# Mutating a minibinder against a Mesorhizobium antitoxin domain

The target is an antitoxin Xre/MbcA/ParS-like toxin-binding domain-containing protein from an unclassified Mesorhizobium, possibly just one domain of it: MTLTTTESALRLERISTMANRVFGNHEKAQRWLRKRSRVLNDAPIDLLQSATGATLVEEELNRIGYGIVV

The starting design is an 87-residue minibinder: GPLSEKEIFSILEQNLVYLMRKEEKGEIDEEEKKKILLMFFRFIKKKNPGLDIESLKEELKDYIEDDEDYKPYAKAFEEAFDEFVAE

Here is the predicted structure of the unmutated complex.
Amino acid sequence: MTLTTTESALRLERISTMANRVFGNHEKAQRWLRKRSRVLNDAPIDLLQSATGATLVEEELNRIGYGIVV
Amino acid sequence: GPLSEKEIFSILEQNLVYLMRKEEKGEIDEEEKKKILLMFFRFIKKKNPGLDIESLKEELKDYIEDDEDYKPYAKAFEEAFDEFVAE
């Protein structure tokens, strides 16, 4: 196990908590994290291996959770 | 300015997640689902007047139908599009 593995586990926990809040359902949040995103071009969970990827995931979750509904 | 393809998908997802959250609370019916999705089409057309909306709709429909969570909204999405083009 590497330091990057530990950082990735912490990112996953933080991002999972955020996704649960955004989708209002744990199972839906977990499916979103594991399915390739058309917006991100990767499954969100795979992007969590880097700080840059985690930032992209957080920004997309913020847009989904706080976006304007017309 | 005009919306990029990624922005259009992001806005669609924002609306779908809104509908899902309302439905889980029992706060939305089929007519309201269609109304929200109709406003989505009006918005993207307003921002991108030169887009081939028919081709874009097929891409968005495929995206919706390929997602277990969004698939239940495919009918309302199609009905909203049909209403949008009839305007």
């Amino acid at each position: 196990m590497t330091l990057t593995t530990t950082e990735s586990a912490l990112r996953l926990e933080r991002i999972s908590t955020m996704a649960n809040r955004v989708f209002g359902n744990h199972e839906k949040a977990q499916r979103w994290l594991r399915k390739r995103s058309r917006v991100l071009n990767d499954a969100p969970i795979d992007l969590l291996q880097s700080a840059t990827g985690a930032t992209l995931v957080e920004e997309e979750l913020n847009r989904i959770g706080y976006g304007i509904v017309v | 300015g005009p919306l990029s393809e990624k922005e259009i998908f992001s806005i669609l997802e924002q609306n779908l997640v809104y509908l899902m959250r309302k439905e889980e609370k029992g706060e939305i019916d089929e007519e309201e689902k269609k109304k929200i999705l109709l406003m989505f089409f009006r918005f993207i057309k307003k921002k991108n007047p030169g887009l081939d909306i028919e081709s874009l709709k097929e891409e968005l429909k495929d995206y919706i139908e390929d997602d277990e969570d969004y698939k239940p909204y495919a009918k309302a999405f199609e009905e909203a599009f049909d209403e949008f083009v009839a305007e």

The site on the target has a hydrophobic patch (Phe23, Trp32 and Ile64), a nonpolar tail (Ile68, Val69 and Val70) and a run of positive side chains (Lys28, Arg31, Lys35 and Arg38). The binder's first helix lies across the patch and passes target Glu60 and Arg63. Its second helix meets the tail, while its third helix and the acidic loop after it face the positive charges.

Structures and binding outcomes here are all predictions from a computed model of the interface, with nothing measured. Each trial mutates the binder, starting from the best design so far, and is judged against that design.

## Trial 1: Phe9Ile and Arg21Gln

On the binder's first helix, Phe9 rests against target Arg38, while Arg21 lies on target Phe23 and hydrogen bonds to the backbone of target Val22. Replacing both is predicted to impair binding. Ile9 reaches target Arg38 and Val39, but Gln21 only grazes target Val22. The shorter glutamine probably cannot make arginine's backbone bond, though either mutation could contribute.

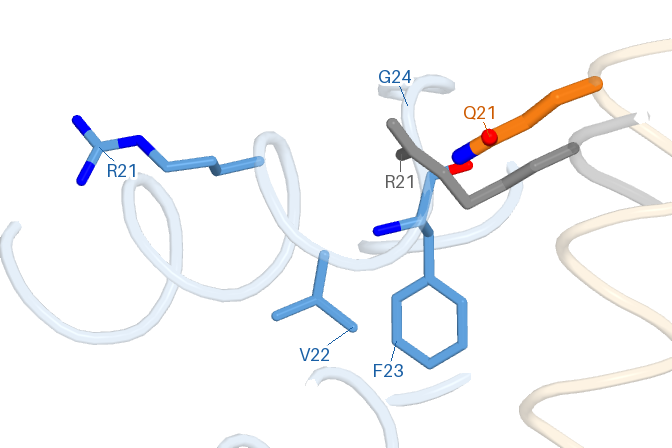
Arg21Gln near target Arg21, Val22, Phe23 and Gly24, with the old side chain gray, the new one orange and the target's residues blue. These views use one predicted model apiece and draw its polar contacts as dashes; the discussion ignores those that don't recur across predictions.

## Trial 2: Asn15Val and Glu59Trp

Asn15, in the first helix, brushes target Val69, and Glu59, in the third, forms a salt bridge with target Arg38. The calculation disfavors this pair. Neither new side chain holds a contact, and binder Glu5 also loses its bridge to target Arg38. Stripping that arginine of acidic partners is a plausible cause.

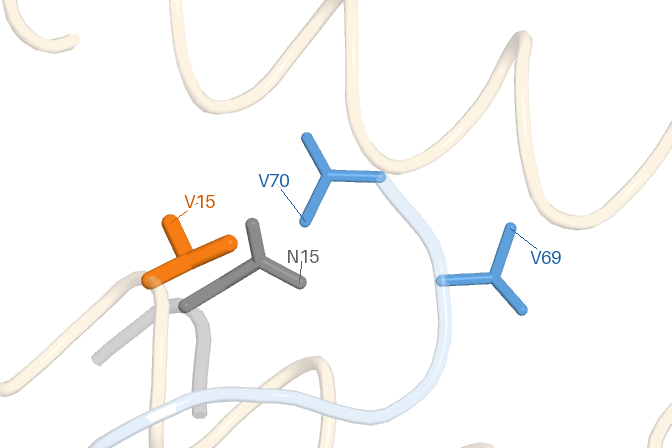
Asn15Val beside target Val69 and Val70.

## Trial 3: Gln14Met

Gln14 sits midway along the first helix, against target Arg63, Ile64 and Gly67. With methionine there, the design is far less likely to bind, by the model, and no reliable bound arrangement emerges. The two side chains are similar in size, which suggests that glutamine's polar amide matters, although its contacts do not show how.

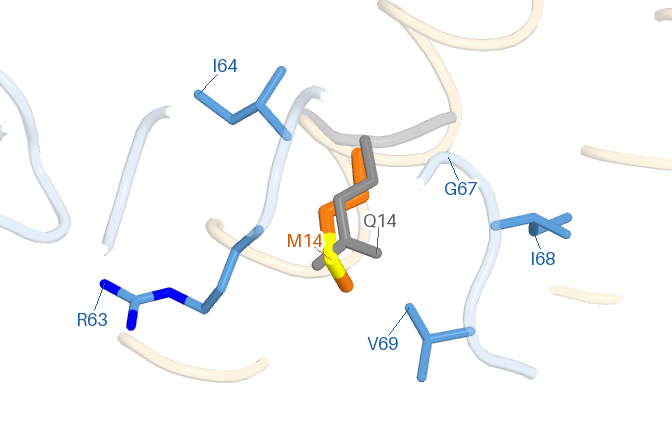
Gln14Met among target Arg63, Ile64, Gly67, Ile68 and Val69.

## Trial 4: Val17Phe

Val17, a turn further on, nestles against target Phe23 and Ile64. The phenylalanine version is predicted to bind more weakly. Its ring adds target Trp32, and binder Asn15 and Tyr18 gain contacts with the tail. However, binder Ser10 and Glu13 lose their hydrogen bonds to target Glu60 and Trp32, respectively. The larger residue seems to shift the helix at the expense of these polar contacts.

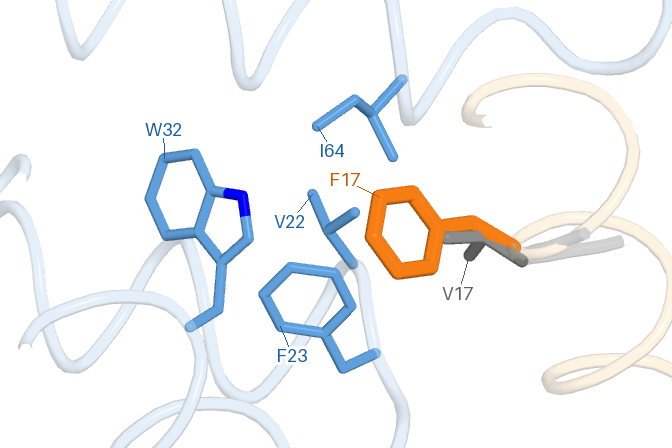
Val17Phe with target Val22, Phe23, Trp32 and Ile64.

## Trial 5: Phe43Tyr

Phe43, in the second helix, has no lasting contact with the target. Adding a hydroxyl is predicted to improve binding, and this replaces the starting sequence as the best design so far.

Tyr43 meets target Val69 and Val70, while binder Tyr18 and Ile36 pick up target Ile68. A fuller grip on the tail appears to outweigh the loss of two contacts, binder Gln14 with target Gly67 and binder Glu59 with target Arg38.

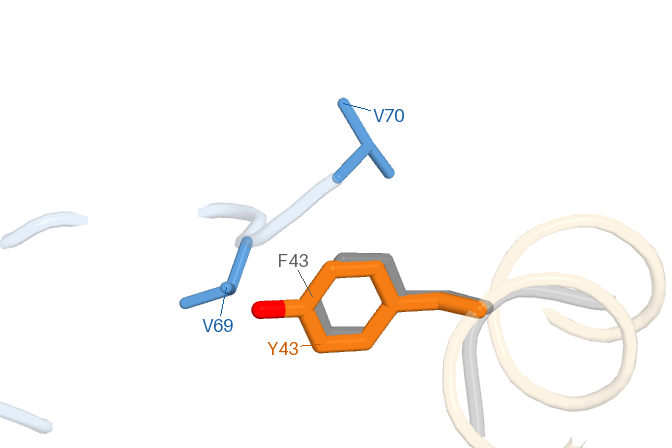
Phe43Tyr next to target Val69 and Val70.

## Trial 6: Phe9Tyr, Asn15Ala, Lys57Tyr and Tyr63Phe

Binder Phe9 and Tyr63 both lean on target Arg38, Asn15 now touches target Ile68, and Lys57, in the third helix, has no steady partner. The combination is computed to be unfavorable. Tyr9 adds a hydrogen bond to target Arg38 and Phe63 stays against it, but Ala15 and Tyr57 hold no contact. Binder Tyr18 and Ile36 also release target Ile68, so a looser hold on the tail may be responsible.

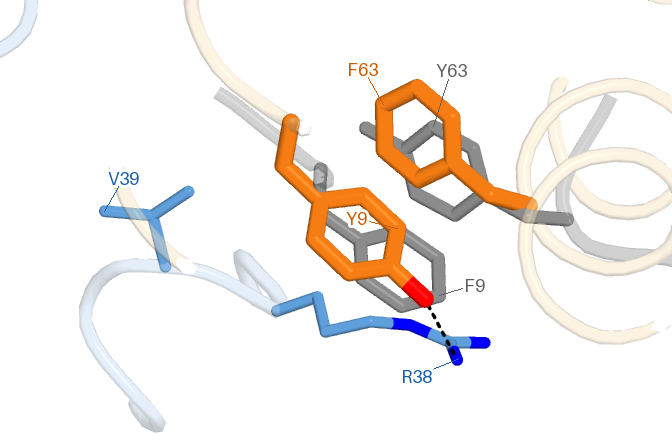
Phe9Tyr and Tyr63Phe by target Arg38 and Val39.

## Trial 7: Gln14Phe and Asn15Trp

These first-helix neighbors touch target Arg63 and Ile68, respectively. Making both aromatic is strongly disfavored by the calculation, which cannot place the binder with confidence. Two large rings may crowd the start of the target's tail, though losing Gln14 could be enough.

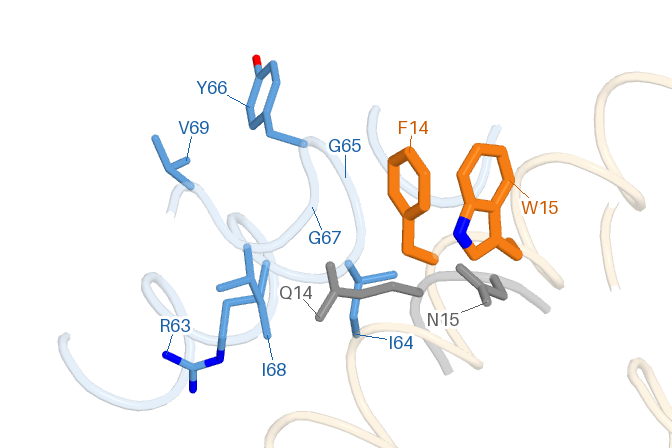
Gln14Phe and Asn15Trp along the target from Arg63 to Val69.

## Trial 8: Gln14Met, Arg21Phe, Glu24Arg and Asp69Leu

Binder Gln14 touches target Arg63, and binder Arg21 hydrogen bonds to the backbone of target Arg21 and Val22. Glu24 skims the target around Asn25, while Asp69, in the acidic loop, rests on target Lys28 and pairs with target Arg31. This variant is predicted to bind far more weakly, with no dependable complex. Gln14Met had that effect alone, so the result says little about the other three.

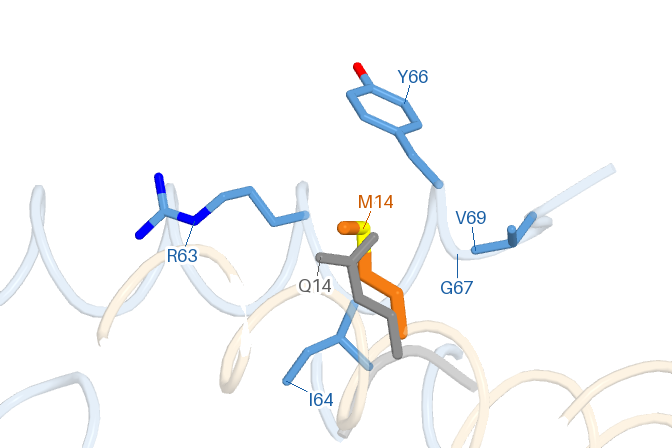
Gln14Met near target Arg63, Ile64, Tyr66, Gly67 and Val69.

## Trial 9: Tyr43Thr, Asp66Trp, Glu68Trp and Asp69Gln

Binder Tyr43 covers target Val69 and Val70, Asp66 makes a backbone hydrogen bond to target Lys35, and Glu68 and Asp69 form salt bridges with target Arg31. The four mutations are predicted to impair binding severely, and the binder's position becomes uncertain. Removing three negative charges opposite a positive surface is a likely cost, as is losing the ring against the tail.

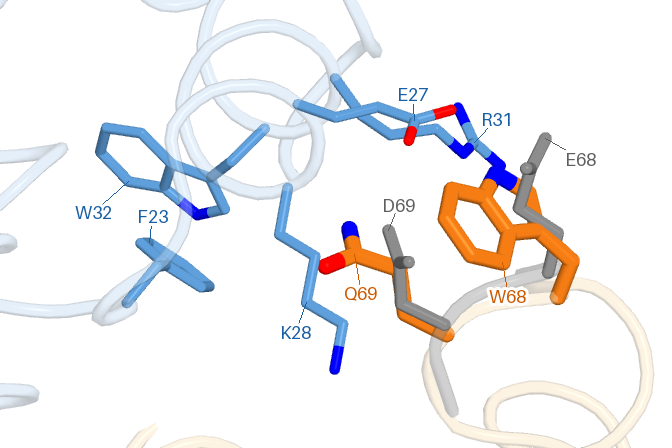
Asp69Gln and Glu68Trp with target Phe23, Glu27, Lys28, Arg31 and Trp32.

## Trial 10: Lys6Gln and Gln14Phe

Early in the first helix, Lys6 makes glancing contact with target Arg38, Val39 and Asn41, while Gln14 lies on target Arg63. By the model, the double mutant is much less likely to bind. There is no trustworthy structure to inspect, but the earlier trials make Gln14Phe the stronger suspect.

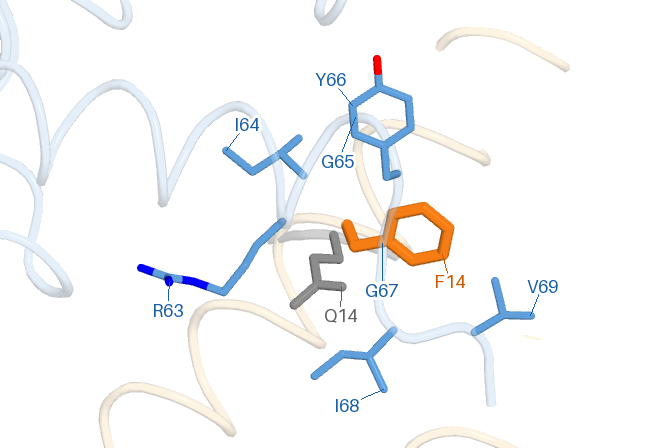
Gln14Phe beside the target stretch from Arg63 to Val69.

## Trial 11: Ser10Leu, Ile36Trp, Glu68Trp and Asp69Gln

Binder Ser10 hydrogen bonds to target Glu60, Ile36 touches target Ile68, and Glu68 and Asp69 pair with target Arg31. This set is computed to be highly unfavorable and yields no convincing complex. It shares two loop mutations with trial 9, hinting that those salt bridges matter, but it also removes serine's hydroxyl and adds bulk beside the tail.

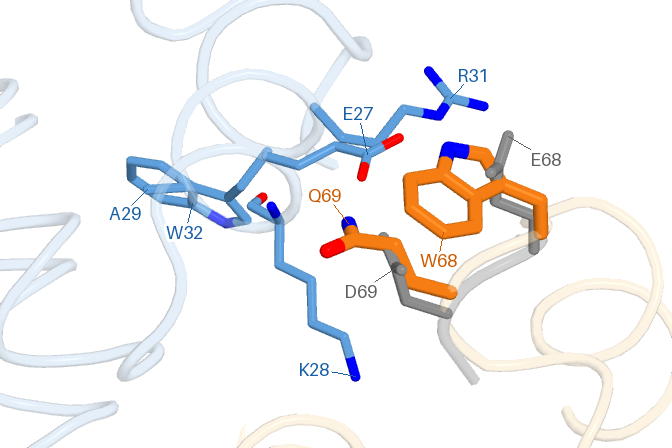
Asp69Gln and Glu68Trp near target Glu27, Lys28, Ala29, Arg31 and Trp32.

## Trial 12: Phe9Tyr and Gln14Met

Each of these binder residues rests on an arginine, Phe9 on target Arg38 and Gln14 on target Arg63. The calculation heavily disfavors the pair and leaves the binding mode unresolved. Tyrosine at position 9 apparently cannot make up for methionine at 14.

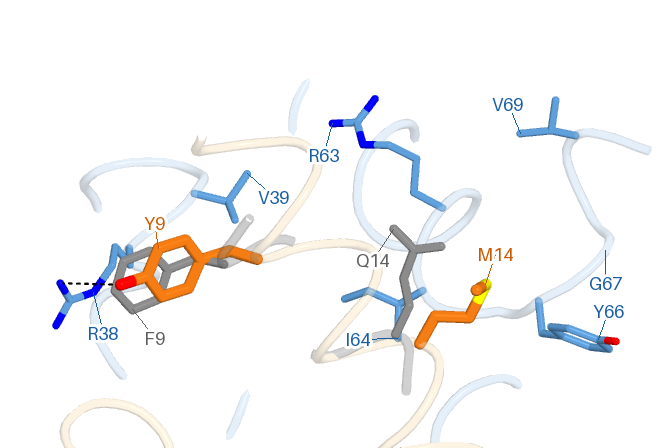
Gln14Met and Phe9Tyr with target residues including Arg38, Val39, Arg63 and Ile64.

## Trial 13: Lys6Tyr

Binder Lys6 only just reaches target Arg38, Val39 and Asn41. Tyrosine here is predicted to impair binding. Yet its ring settles on target Arg38 and Val39, and binder Asp67, Asp69 and Tyr70 gain interactions with target Lys28. The contacts do not explain this result.

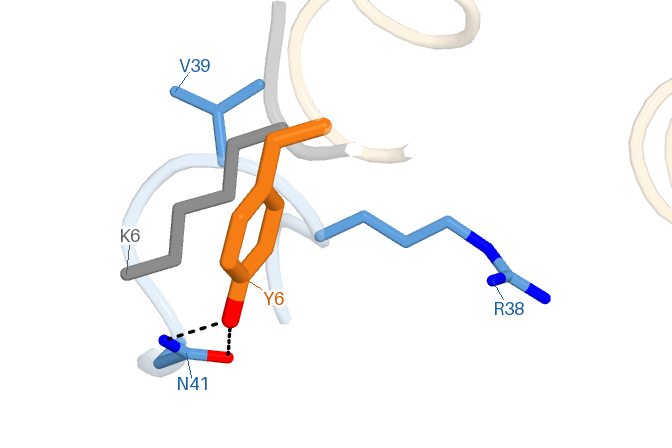
Lys6Tyr beside target Arg38, Val39 and Asn41.

## Trial 14: Phe9Tyr, Gln14Met, Glu32Lys and Met39Asn

Binder Phe9 and Gln14 lie on target Arg38 and Arg63. In the second helix, Glu32 has no regular partner and Met39 touches target Val70. The mutant is predicted to bind much more weakly.

Tyr9 stays on target Arg38 and Lys32 remains free, but Met14 meets target Gly67 instead of Arg63, and Asn39 scarcely reaches target Val70. Binder Glu13 also loses its hydrogen bond to target Trp32. Methionine may unseat the first helix, although the other mutations blur that reading.

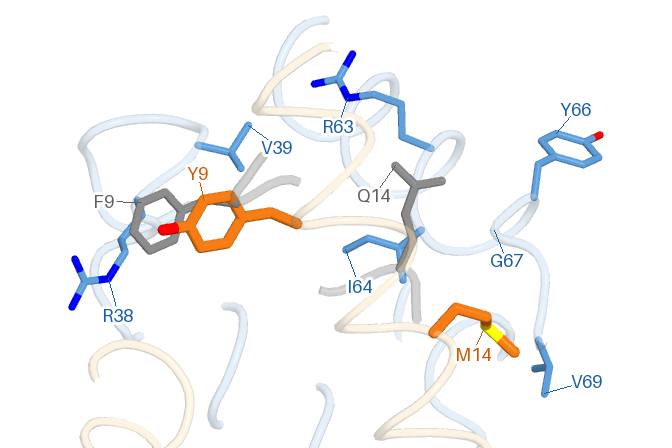
Gln14Met and Phe9Tyr among target residues including Arg38, Arg63, Gly67 and Val69.

## Trial 15: Phe9Tyr and Ile11Val

On the first helix, Phe9 contacts target Arg38 and Ile11 contacts target Val69. This pair is favored by the calculation and joins Phe43Tyr in the best design so far.

Tyr9 keeps its ring against target Arg38 and adds a hydrogen bond, while Val11 still reaches target Val69. Binder Met20 gains target Phe23, and Glu24 hydrogen bonds to target Asn25. The tyrosine hydroxyl plausibly helps, but neither mutation is tested alone, and the same bond was not enough in trial 6.

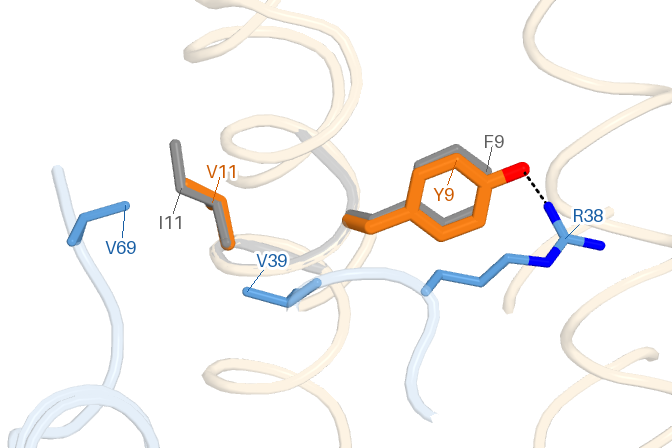
Phe9Tyr and Ile11Val with target Arg38, Val39 and Val69.

## Trial 16: Tyr9Phe, Ser10Asn, Glu13Arg and Asp66Glu

Binder Tyr9 hydrogen bonds to target Arg38, Ser10 now sits loosely by target Glu60, and Asp66 makes a backbone bond to target Lys35. Glu13 hydrogen bonds to target Trp32 and touches target Ile64, close to the like charge of target Glu60. The mutant is far less likely to bind, by the model, and has no well-defined placement. Arginine might ease the repulsion, but its side chain cannot accept tryptophan's hydrogen bond, one possible cause among four changes.

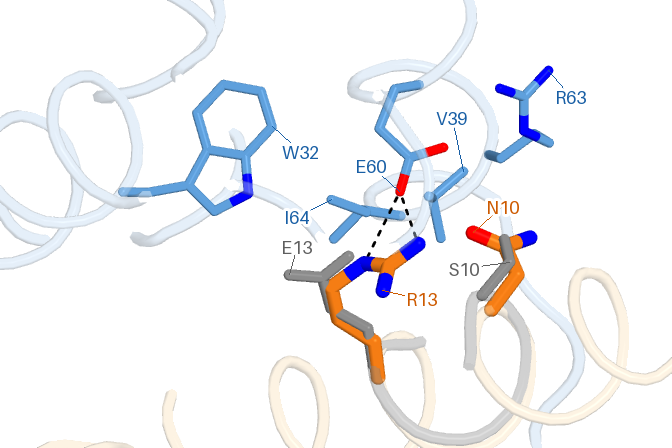
Glu13Arg and Ser10Asn near target Trp32, Val39, Glu60, Arg63 and Ile64.

## Trial 17: Met39Lys and Lys71Ala

Binder Met39 lies against target Ile68 and Val70, while Lys71, in the fourth helix, has no stable contact. Predicted binding is essentially unchanged, so the pair is not kept. Lys39 still touches target Val70, probably through its hydrocarbon stem, and Ala71 stays free. Lost contact with target Ile68 may be offset by a new salt bridge from binder Asp69 to target Lys35.

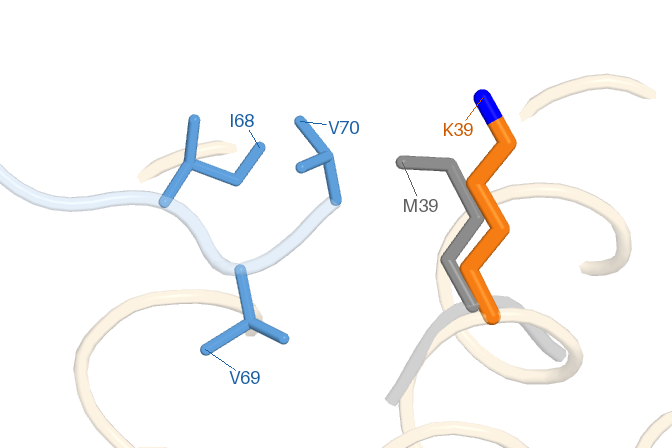
Met39Lys alongside target Ile68, Val69 and Val70.

## Trial 18: Ser4Thr, Leu12Ala, Glu24Asp and Met39Lys

Neither Ser4, in the binder's opening loop, nor Leu12, in its first helix, steadily touches the target. Glu24 hydrogen bonds to target Asn25 and pairs with target Lys28, and Met39 lies on target Ile68 and Val70. The new design is predicted to bind more tightly, and all four mutations are kept.

Thr4 and Ala12 remain without partners, Asp24 retains only the salt bridge, and Lys39 retains only target Val70. These contacts do not account for the gain, and no single mutation can take the credit.

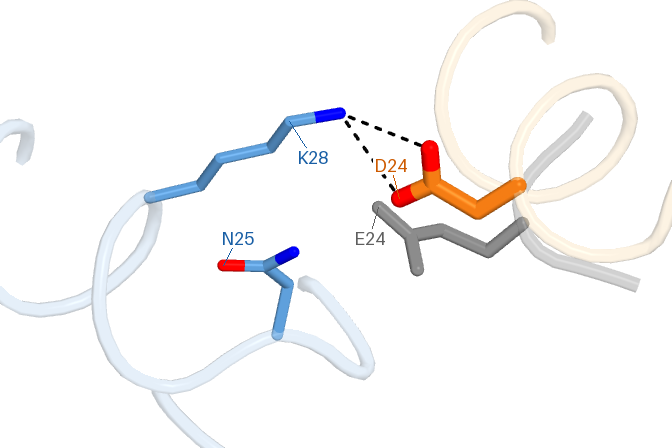
Glu24Asp next to target Asn25 and Lys28.

## The final design

The best design overall comes from trial 18 and carries Ser4Thr, Phe9Tyr, Ile11Val, Leu12Ala, Glu24Asp, Met39Lys and Phe43Tyr. It is predicted to bind far more tightly than the starting design, with a confidently modeled interface.

Its sequence is: GPLTEKEIYSVAEQNLVYLMRKEDKGEIDEEEKKKILLKFFRYIKKKNPGLDIESLKEELKDYIEDDEDYKPYAKAFEEAFDEFVAE

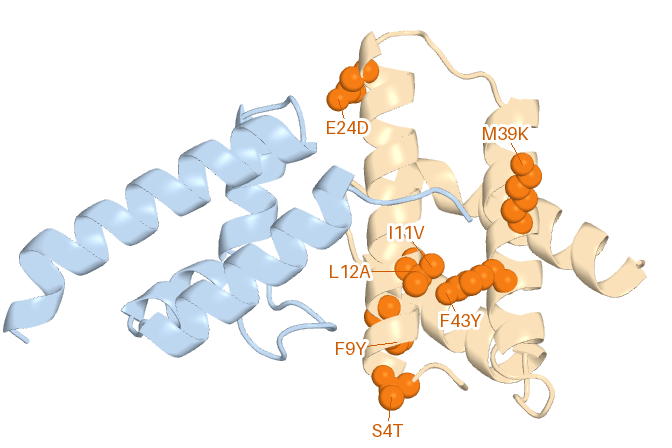
The whole final complex, with the target pale blue, the binder pale orange and side chains that differ from the start as orange spheres.

## What this target wants from a binder

The predictions favor a first helix that mixes polar and nonpolar contacts. Binder Gln14, against target Arg63, is the clearest residue to keep, since every variant with methionine or phenylalanine there is computed to be far less favorable. Around it, the favored design has hydrogen bonds from Tyr9 to target Arg38, Ser10 to target Glu60, Glu13 to target Trp32 and Arg21 to the backbone of target Val22. A compact Val17, joined by Met20, covers the hydrophobic patch.

At the target's tail, the model favors tyrosines, with binder Tyr18 on target Val69 and Tyr43 on target Val70, while position 39 appears to accept methionine or lysine. Opposite target Lys28, Arg31 and Lys35, it favors acidic side chains at binder positions 24 and 67 to 69, with the ring of Tyr63 against target Arg38.

The predictions argue against hydrophobic replacements at binder position 14, phenylalanine at 17 and tyrosine at 6. They also discourage swapping the loop's acids for bulky or neutral residues, though that evidence comes only from combined mutations. A larger side chain that touches more of the target can still leave a design predicted to bind more weakly.